# Tuning an antibody against a Pseudoduganella response regulator

The target is a response regulator receiver domain-containing protein from Pseudoduganella, possibly just one domain of it. The site spans a helical face, the neighbouring strands and a proline-rich tail.

Target sequence: MTLPLPRILVVDDNRDAADILAELLTLHGMTARAVYGGAEAIAFAALYEPHLVLLDLGMPEVDGYAVARALRSQPGNQPYIVALTAWDDVATQVRVREAGFNRHVAKPSSLPAILRIIGEHAKVAPDGARAEEPAAPPGGQPPVAG

The binder is an antibody Fv, numbered sequentially along each chain rather than by an antibody convention.

Starting design: VH: QVQLQESGPGLVKPSETLSLTCTVSGGSLNSAKIGWGWIRQPPGKGLEWIGSIYGGAYIEYNPSLKSRVTISVDTSKNQFSLKMNSMTAADTAVYYCARLIQRNIPFNPDAVSGRLDYWGQGTLVTVSS VL: QSALTQPPSVSGAPGQRVAISCTGSSANIGGGNDVHWYQQLPRTAPKLLIYGNSKRPSGVPDRFSGSQSGTSASLVITGLQPEDEADYFCQSTDSKTYAAVFGTGTKVTVL

Folding the sequences together gives this model.
């Protein structure tokens, strides 16, 4: 029985960078999607339920730290979150850890480095259970009397 | 009980912008896994999805309409809106708003289910010309 | 965007069985995405009739049933009644975009 490939979410306000990385990951046999802002990432992650998130820190309005905190507060399985950072100073490392990131990768990110991190994490079996939705209500029409 | 109601002008001049609003009662626009969509139906023809907003922030558009459509949300009024630029006679249709329930399929992580379980009554928009 | 293919019309006498096919592709139904069905009575909004391939919302009679196999789905109406005369649309989801993909629609006529 082959384990499912991980679902990867790429979050970067640089649309071209996010799209290229998601496409390259898809060519390597993963399921990868890109979103381009923090609010969008939080909303989409609830639908997509990623196993791993590649998350740019420096986004306008809702930054990567806010996204990581929001994802950690969501119910269900917790993704592995990788910070994409231009800086590697001690203050950044502390903020990254405190926001709930698992790891960081320097920008510009190399594809081999990202694939190695994914490969190390992707050997974890996915959770088979997901949050269930309520049953569908009636379509807005009254029942037939009778 | 969720209810949706479309509002906006029923007549739009060619080349102008359509602006419609859907008012939602009995539900929150920001709920996780809940989408809110716009669908249209030209007279005597089928249904065409225009676009949807999920969780108050993630938006998908029909690629054939994307260049002239904007969907937005006003959470304080519990409303979401559609703007469609450059209207033509081909855009004459009944416009519906609807709630979209989105979920992943158990034990198939790449499969999804998205159903439209509450619909507004629809509003006819005529583009005269 | 590709539509799901349905026959334009089907007909039956009261009490008979009719079936409506819905054919998609690997991007939607064939990817394992659910199929939903909507009934649209004349001059009304569509109403959810079947969801999750085969489940009925509360208030939908059990003479409506749905199924899915491969890239196709089917809606079956048994014990056809005059009030079943309507347009029927299938709908699935594009796996990549989460776009709603509607079928072309089928008019059911009760003879």
């Amino acid at each position: 029985m082959t384990l499912p490939l991980p679902r990867i979410l790429v979050v970067d306000d640089n649309r071209d960078a996010a799209d290229i990385l998601a496409e390259l990951l898809t060519l390597h046999g993963m399921t990868a999607r890109a979103v381009y802002g923090g609010a969008e990432a939080i909303a989409f992650a609830a639908l997509y339920e990623p196993h791993l998130v590649l998350l740019d820190l420096g986004m306008p309005e809702v930054d990567g730290y806010a996204v990581a905190r929001a994802l950690r507060s969501q119910p269900g399985n917790q993704p592995y979150i990788v910070a994409l950072t231009a800086w590697d100073d001690v203050a950044t490392q502390v903020r990254v850890r405190e926001a709930g990131f698992n790891r960081h990768v320097a920008k510009p990110s190399s594809l081999p480095a990202i694939l190695r991190i994914i490969g190390e994490h992707a050997k974890v079996a996915p959770d088979g259970a997901r949050a269930e939705e309520p049953a569908a209500p009636p379509g807005g029409q009254p029942p037939v009397a009778g | 009980q969720v209810q949706l109601q479309e509002s906006g002008p029923g007549l739009v001049k060619p080349s102008e912008t359509l602006s419609l609003t859907c008012t939602v009662s009995g539900g929150s626009l920001n709920s996780a896994k809940i989408g809110w969509g716009w669908i249209r139906q030209p007279p005597g023809k089928g249904l065409e999805w225009i676009g949807s907003i999920y969780g108050g922030a993630y938006i998908e558009y029909n690629p054939s309409l994307k260049s002239r459509v904007t969907i937005s949300v006003d959470t304080s009024k519990n409303q979401f809106s559609l703007k469609m630029n450059s209207m033509t006679a081909a855009d004459t249709a009944v416009y519906y708003c609807a709630r979209l329930i989105q979920r992943n399929i158990p034990f198939n992580p790449d499969a999804v289910s998205g159903r439209l379980d509450y619909w507004g009554q629809g509003t006819l928009v005529t583009v005269s010309s | 965007q590709s539509a799901l293919t349905q026959p334009p019309s089907v007909s039956g006498a009261p009490g008979q069985r009719v079936a409506i096919s819905c054919t998609g592709s690997s991007a939607n139904i064939g990817g394992g995405n659910d199929v939903h069905w909507y009934q649209q009575l004349p001059r009304t909004a569509p109403k959810l009739l079947i969801y999750g391939n085969s489940k009925r919302p509360s208030g939908v009679p059990d003479r409506f049933s749905g199924s899915q196999s491969g890239t196709s789905a089917s809606l079956v109406i048994t014990g056809l009644q005059p009030e079943d005369e309507a347009d029927y649309f299938c709908q699935s989801t594009d796996s990549k975009t989460y776009a709603a993909v509607f079928g072309t629609g089928t008019k059911v006529t009760v003879l």

Every structure and outcome here is a model's prediction, and none comes from an experiment. Each step mutates the best design so far, the incumbent, and is compared with it.

## Step 1

Heavy-chain G55, in CDR-H2, only grazes target A43. What does G55I do?

It is predicted to impair binding severely, and the starting design remains the incumbent. The variant cannot be placed reliably on the target. A branched side chain may not fit so close to the helix, or the loop may need glycine's backbone freedom.

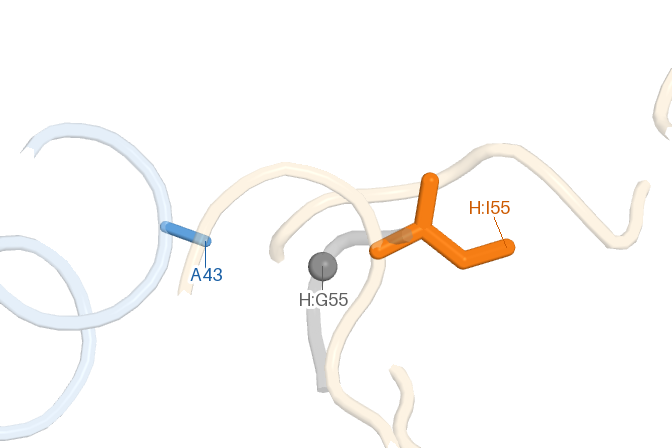
Heavy-chain G55I beside target A43, with the old side chain gray, the new one orange and target residues blue. Here and below, any dashes link polar atoms that lie close in one sampled model; the discussion ignores those that don't recur across predictions.

## Step 2

Light-chain Y51, in the framework, rests against target A136, while light-chain Y98, in CDR-L3, meets target F44 and L47. How does Y51T+Y98F fare?

The pair is predicted to be advantageous and becomes the incumbent. Light-chain T51 makes no lasting contact, while F98 keeps both hydrophobic partners and adds target R33. Shedding a hydroxyl may suit this oily patch, though neither mutation is tested alone.

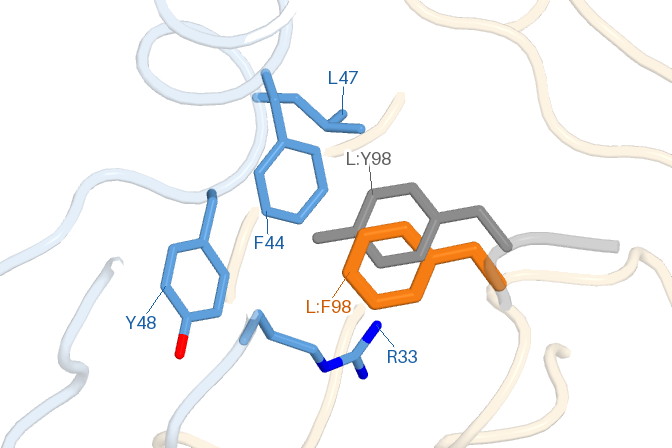
Light-chain Y98F with target R33, F44, L47 and Y48.

## Step 3

Heavy-chain Y58, in CDR-H2, lies across target V35, E40, F44 and L47, and heavy-chain F107, in CDR-H3, brushes target P4. What follows from enlarging both rings with Y58W+F107W?

This is expected to hurt badly, so the incumbent stays. No dependable binding arrangement emerges. Tryptophan could overfill the space against the helix or disturb CDR-H3, and either mutation might be responsible.

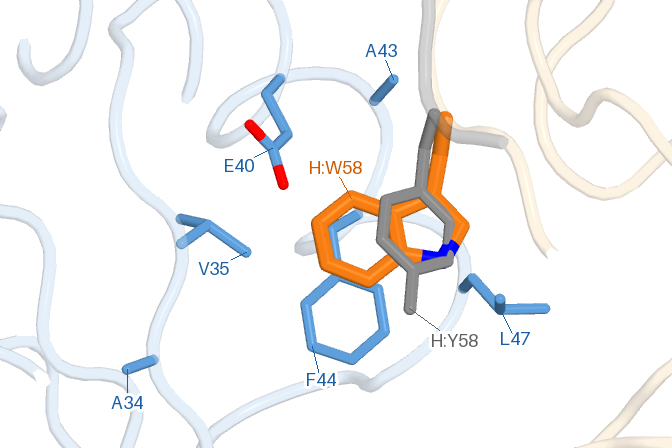
Heavy-chain Y58W with target V35, E40, F44 and L47.

## Step 4

Heavy-chain Y54, in CDR-H2, leans on target L47, and heavy-chain F107 still skims target P4. What about Y54A+F107W?

The variant is far inferior by the score and is dropped. Again its position on the target is uncertain. Alanine would leave L47 less covered, but F107W is common to this step and the previous one, so it could account for both results.

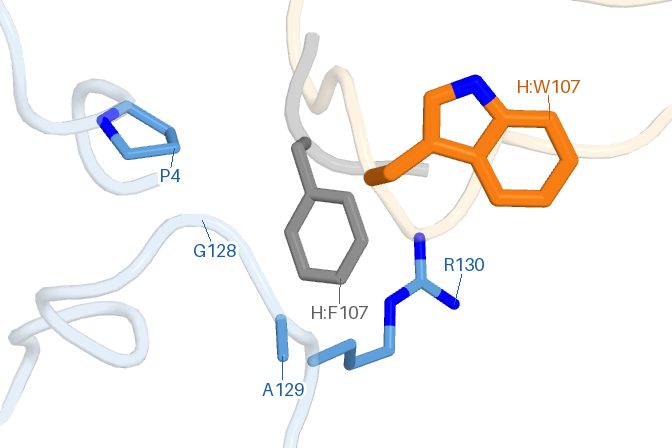
Heavy-chain F107W with target P4, G128, A129 and R130.

## Step 5

Heavy-chain N104, in CDR-H3, touches target R7 and hydrogen-bonds to target E49 and the backbone of target Y48. How does N104R compare?

It is predicted to improve binding and is carried forward. The arginine keeps the Y48 bond and lies against R7 despite their shared charge, but the E49 bond goes. Heavy-chain P109 gains a backbone hydrogen bond to target R7, while heavy-chain D110 loses its bond to target T31. The mutation alone produces the gain, yet these contacts do not clearly explain it.

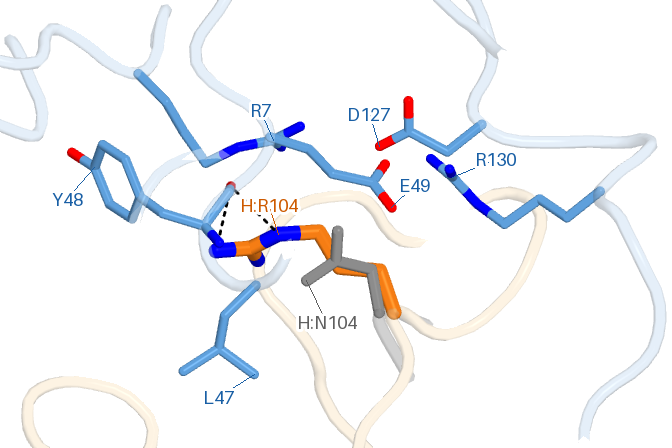
Heavy-chain N104R with target R7, Y48, E49 and D127.

## Step 6

Heavy-chain R104 now contacts target R7 and Y48, and nearby heavy-chain P106 lightly touches target D127 and G128. What is the effect of R104L+P106T?

The pair is predicted to be highly deleterious, leaving the incumbent in place. Leucine still reaches R7 and Y48 but cannot hydrogen-bond through its side chain, and threonine finds no stable partner. Position 104 may need a polar tip, or the loop may depend on proline's stiffness.

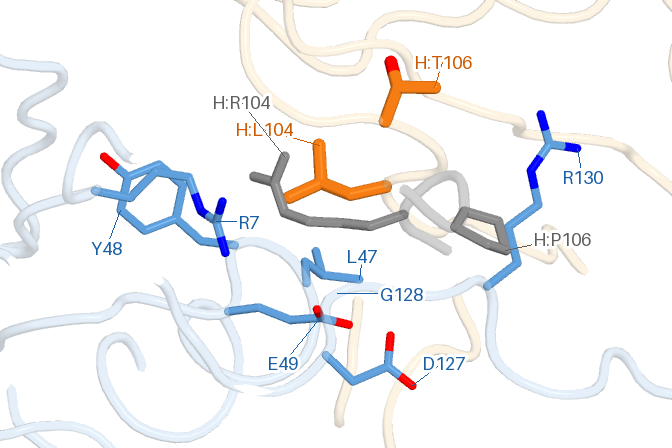
Heavy-chain R104L+P106T with target R7, Y48, D127 and G128.

## Step 7

In the incumbent, heavy-chain F107 sits against target G128, and light-chain T51 has no regular partner. What comes of combining heavy-chain F107G with light-chain T51Y?

The combination is expected to help, and both mutations are kept. The glycine only grazes target P4 and D127, and the restored tyrosine regains target A136. Heavy-chain R104 trades its Y48 bond for a salt bridge to target E49, and heavy-chain R103 bonds to the backbone of target E132. Removing the ring may let CDR-H3 settle against the tail, though the tyrosine could contribute as well.

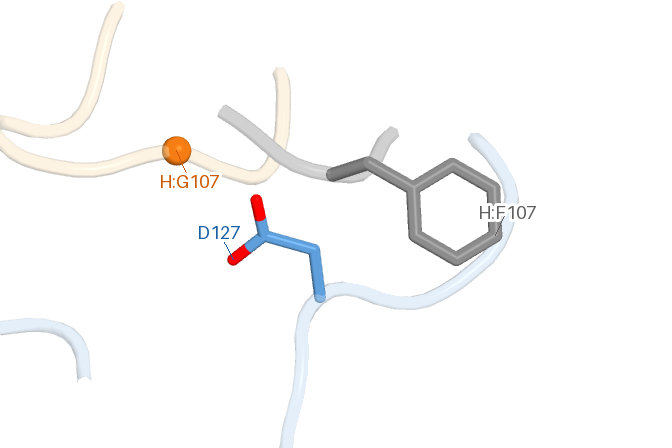
Heavy-chain F107G beside target D127.

## Step 8

Heavy-chain Y118, at the end of CDR-H3, meets target P137, and light-chain K96, in CDR-L3, hydrogen-bonds through its backbone to target R33. How does heavy-chain Y118A with light-chain K96G perform?

The change is predicted to be damaging and is discarded. Glycine preserves the backbone bond, but alanine loses P137, and heavy-chain R103 lets go of target E132 and E133. Aromatic rings stack well against proline, so a looser hold on the tail is plausible, although glycine could also slacken CDR-L3.

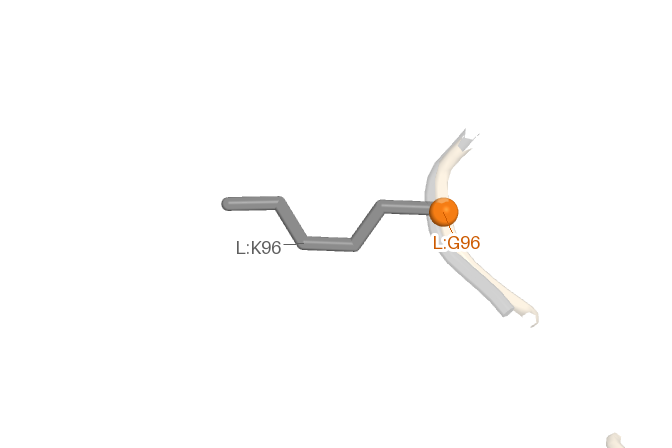
Close-up of light-chain K96G, with no target residue near enough to draw.

## Step 9

Heavy-chain G107 is in faint contact with target P4 and D127, while light-chain F98 lies against target R33 and F44. Where does heavy-chain G107D with light-chain F98L lead?

Binding is predicted to be impaired, and the incumbent holds. Aspartate makes no persistent contact, leucine retains only F44, and heavy-chain R104 loses its salt bridge to target E49. An acid near target D127 may be repelled, or leucine may be too short to span both partners.

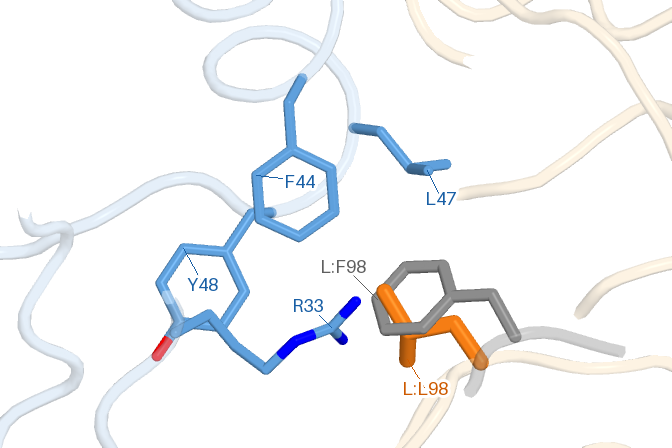
Light-chain F98L with target R33, F44, L47 and Y48.

## Step 10

Heavy-chain A57, in CDR-H2, nestles against target A39, and heavy-chain D117, in CDR-H3, touches target P137. What happens with A57S+D117W?

The pair is predicted to be severely damaging and is not kept. The model finds no convincing placement for it. Serine adds polarity to a small nonpolar contact, and tryptophan replaces a charge with bulk at the base of CDR-H3. Either could be the cause.

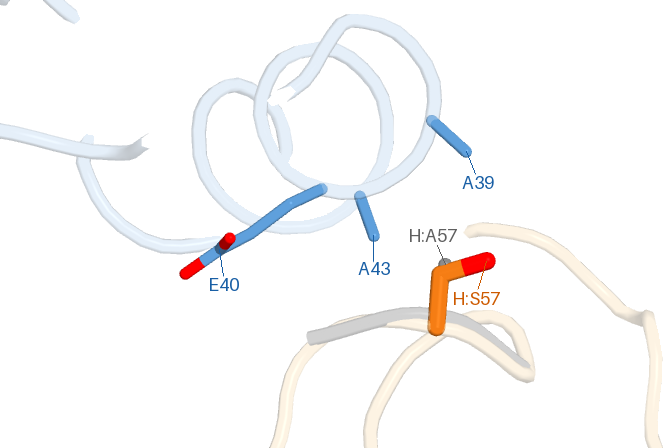
Heavy-chain A57S with target A39, E40 and A43.

## Step 11

Heavy-chain A57 still meets target A39, and light-chain F98 still meets target R33 and F44. How does heavy-chain A57G with light-chain F98Y turn out?

By the score it is greatly inferior, so the incumbent is unchanged. Glycine loses A39 and just brushes target A43, while tyrosine shifts to target L47. Heavy-chain Y58 also leaves target V35. Alanine's methyl group may help seat CDR-H2, but the returning tyrosine hydroxyl could share the blame.

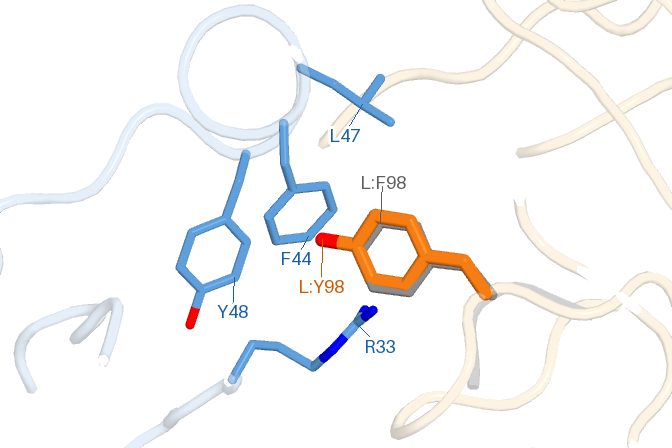
Light-chain F98Y with target R33, F44, L47 and Y48.

## Step 12

Light-chain F98 spans charged R33 and aromatic F44 on the target. What does F98R do on its own?

It is predicted to be beneficial and gives the new incumbent. Arginine keeps both partners, despite the like charge of R33. Heavy-chain Y58 and E60 lose their polar bonds to target R33, while heavy-chain G107 gains a backbone hydrogen bond to target D127. Arginine's flat, charged tip can stack on aromatic rings and even other arginines, which may explain the fit, though the benefit could come from rearrangement elsewhere.

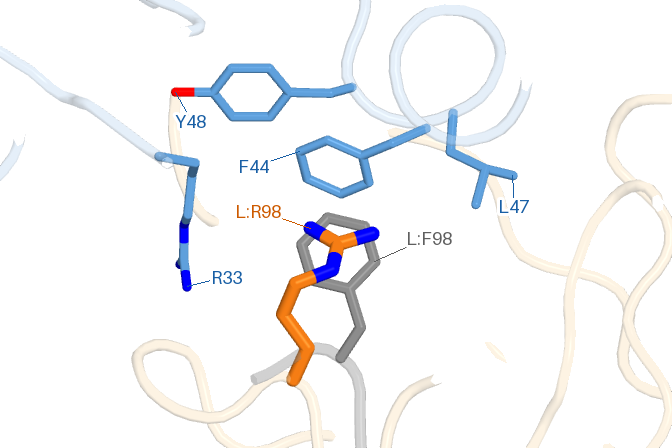
Light-chain F98R with target R33, F44, L47 and Y48.

## Step 13

Neither heavy-chain E60, in CDR-H2, nor light-chain A100, in CDR-L3, now contacts the target consistently. What follows from heavy-chain E60Q with light-chain A100E?

The pair is predicted to be neutral, and the incumbent is retained. Neither new side chain engages the target, which probably explains why moving the negative charge matters so little.

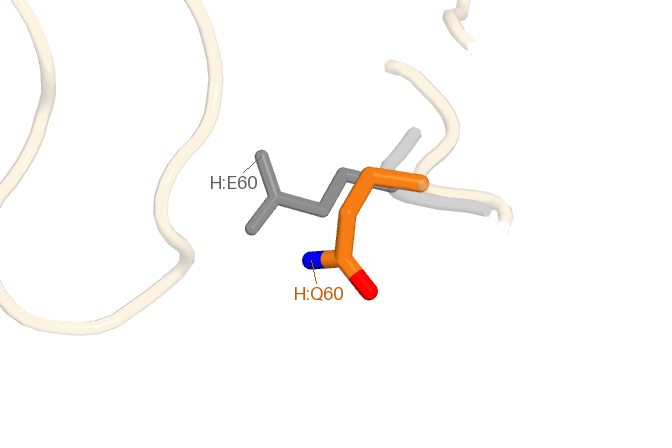
Close-up of heavy-chain E60Q, with no target residue near enough to draw.

## Step 14

Heavy-chain P106 now lies along target D127, G128, A129 and R130, while light-chain R98 meets target R33 and F44. How does heavy-chain P106V with light-chain R98F compare?

It is expected to hurt considerably and is set aside. Valine keeps only R130, phenylalanine touches F44 and target L47, and heavy-chain R104 loses salt bridges to target E49 and D127. Reversing step 12 probably costs something, and removing the proline may also distort CDR-H3.

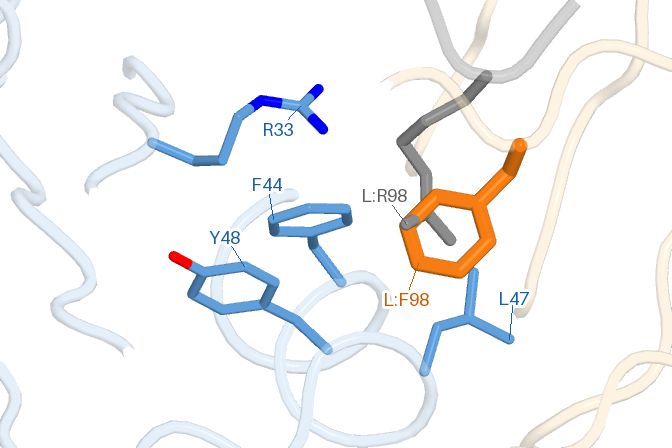
Light-chain R98F with target R33, F44, L47 and Y48.

## Step 15

Light-chain D34, in CDR-L1, forms a salt bridge with target R130, and light-chain R98 lies against target R33 and F44. What is the result of D34Y+R98L?

These mutations are predicted to impair binding, and neither is adopted. Tyrosine gives up the salt bridge and merely skims target E133, while leucine hardly reaches F44. Both positions lose contact, so either could explain the decline.

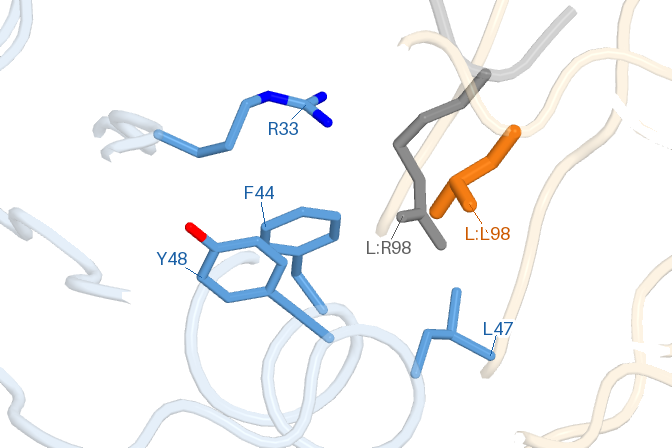
Light-chain R98L with target R33, F44, L47 and Y48.

## Step 16

Heavy-chain R104 rests on target R7 and forms salt bridges with target E49 and D127. How does R104Y fare?

The prediction is strongly deleterious, so arginine stays. Tyrosine turns to target L47 and Y48, abandoning both acids, and light-chain R98 loses target R33 and F44. This single mutation suggests that a ring cannot replace a long, positive side chain here.

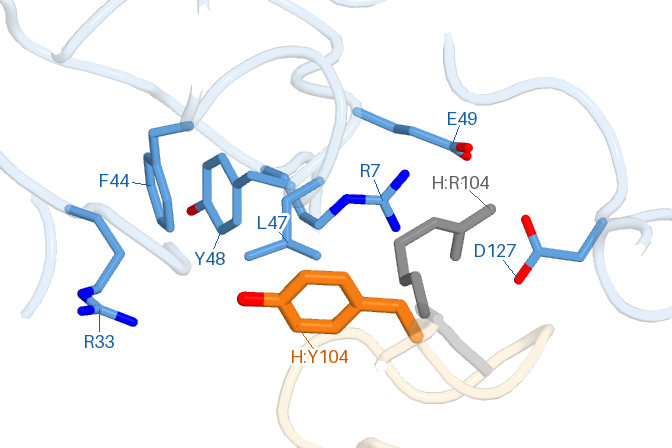
Heavy-chain R104Y with target R7, L47, Y48, E49 and D127.

## Step 17

Heavy-chain P109, in CDR-H3, sits against target R7 and T31. What does P109Q change?

It is predicted to be tolerated, with no real gain, and the incumbent stands. Glutamine has no lasting partner, suggesting that the proline's contacts contribute little.

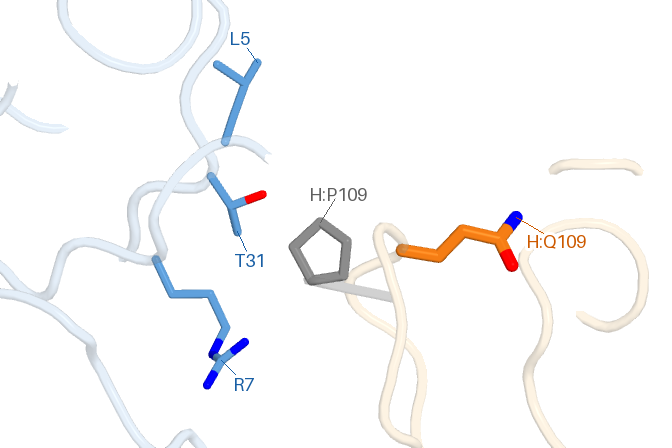
Heavy-chain P109Q with target L5, R7 and T31.

## The resulting design

The best design is the one from step 12, carrying heavy-chain N104R+F107G and light-chain Y98R, with light-chain Y51 restored. It is far superior to the start by the score, and its interface is modelled with confidence.

Final design: VH: QVQLQESGPGLVKPSETLSLTCTVSGGSLNSAKIGWGWIRQPPGKGLEWIGSIYGGAYIEYNPSLKSRVTISVDTSKNQFSLKMNSMTAADTAVYYCARLIQRRIPGNPDAVSGRLDYWGQGTLVTVSS VL: QSALTQPPSVSGAPGQRVAISCTGSSANIGGGNDVHWYQQLPRTAPKLLIYGNSKRPSGVPDRFSGSQSGTSASLVITGLQPEDEADYFCQSTDSKTRAAVFGTGTKVTVL

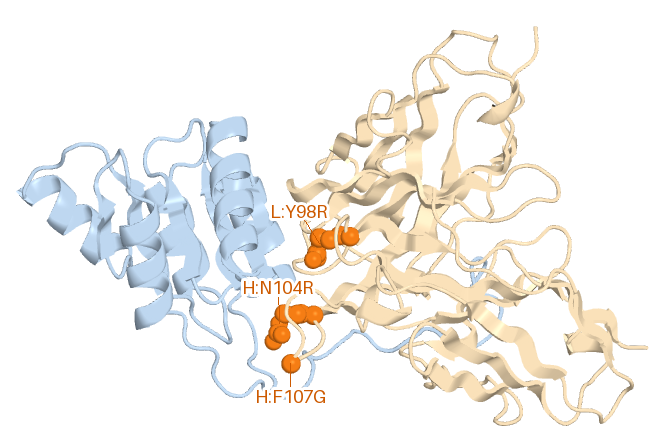
The whole final complex, with the target pale blue, the binder pale orange and side chains that differ from the start as orange spheres.

## What this target wants

The predictions most clearly favor two arginines, each supported by a single mutation. Heavy-chain R104 reaches target E49 and D127, and light-chain R98 lies against target R33 and F44. A neighbouring like charge rules out neither.

On the target's helical face, they favor keeping CDR-H2 small at heavy-chain G55 and A57, with heavy-chain Y54 and Y58 covering target L47, V35 and F44. Along the tail, they favor stiff heavy-chain P106 beside compact G107, light-chain D34 opposite target R130, and heavy-chain Y118 against target P137. Apart from G55, these preferences rest on paired mutations and are less certain. Heavy-chain R115 also pairs with target E133 but is untested.

The predictions argue against bulk at heavy-chain 55, against tyrosine at heavy-chain 104 and, more tentatively, against leucine there or at light-chain 98 and tryptophan at heavy-chain 107. Heavy-chain 60 and 109 and light-chain 100 appear to leave room for change.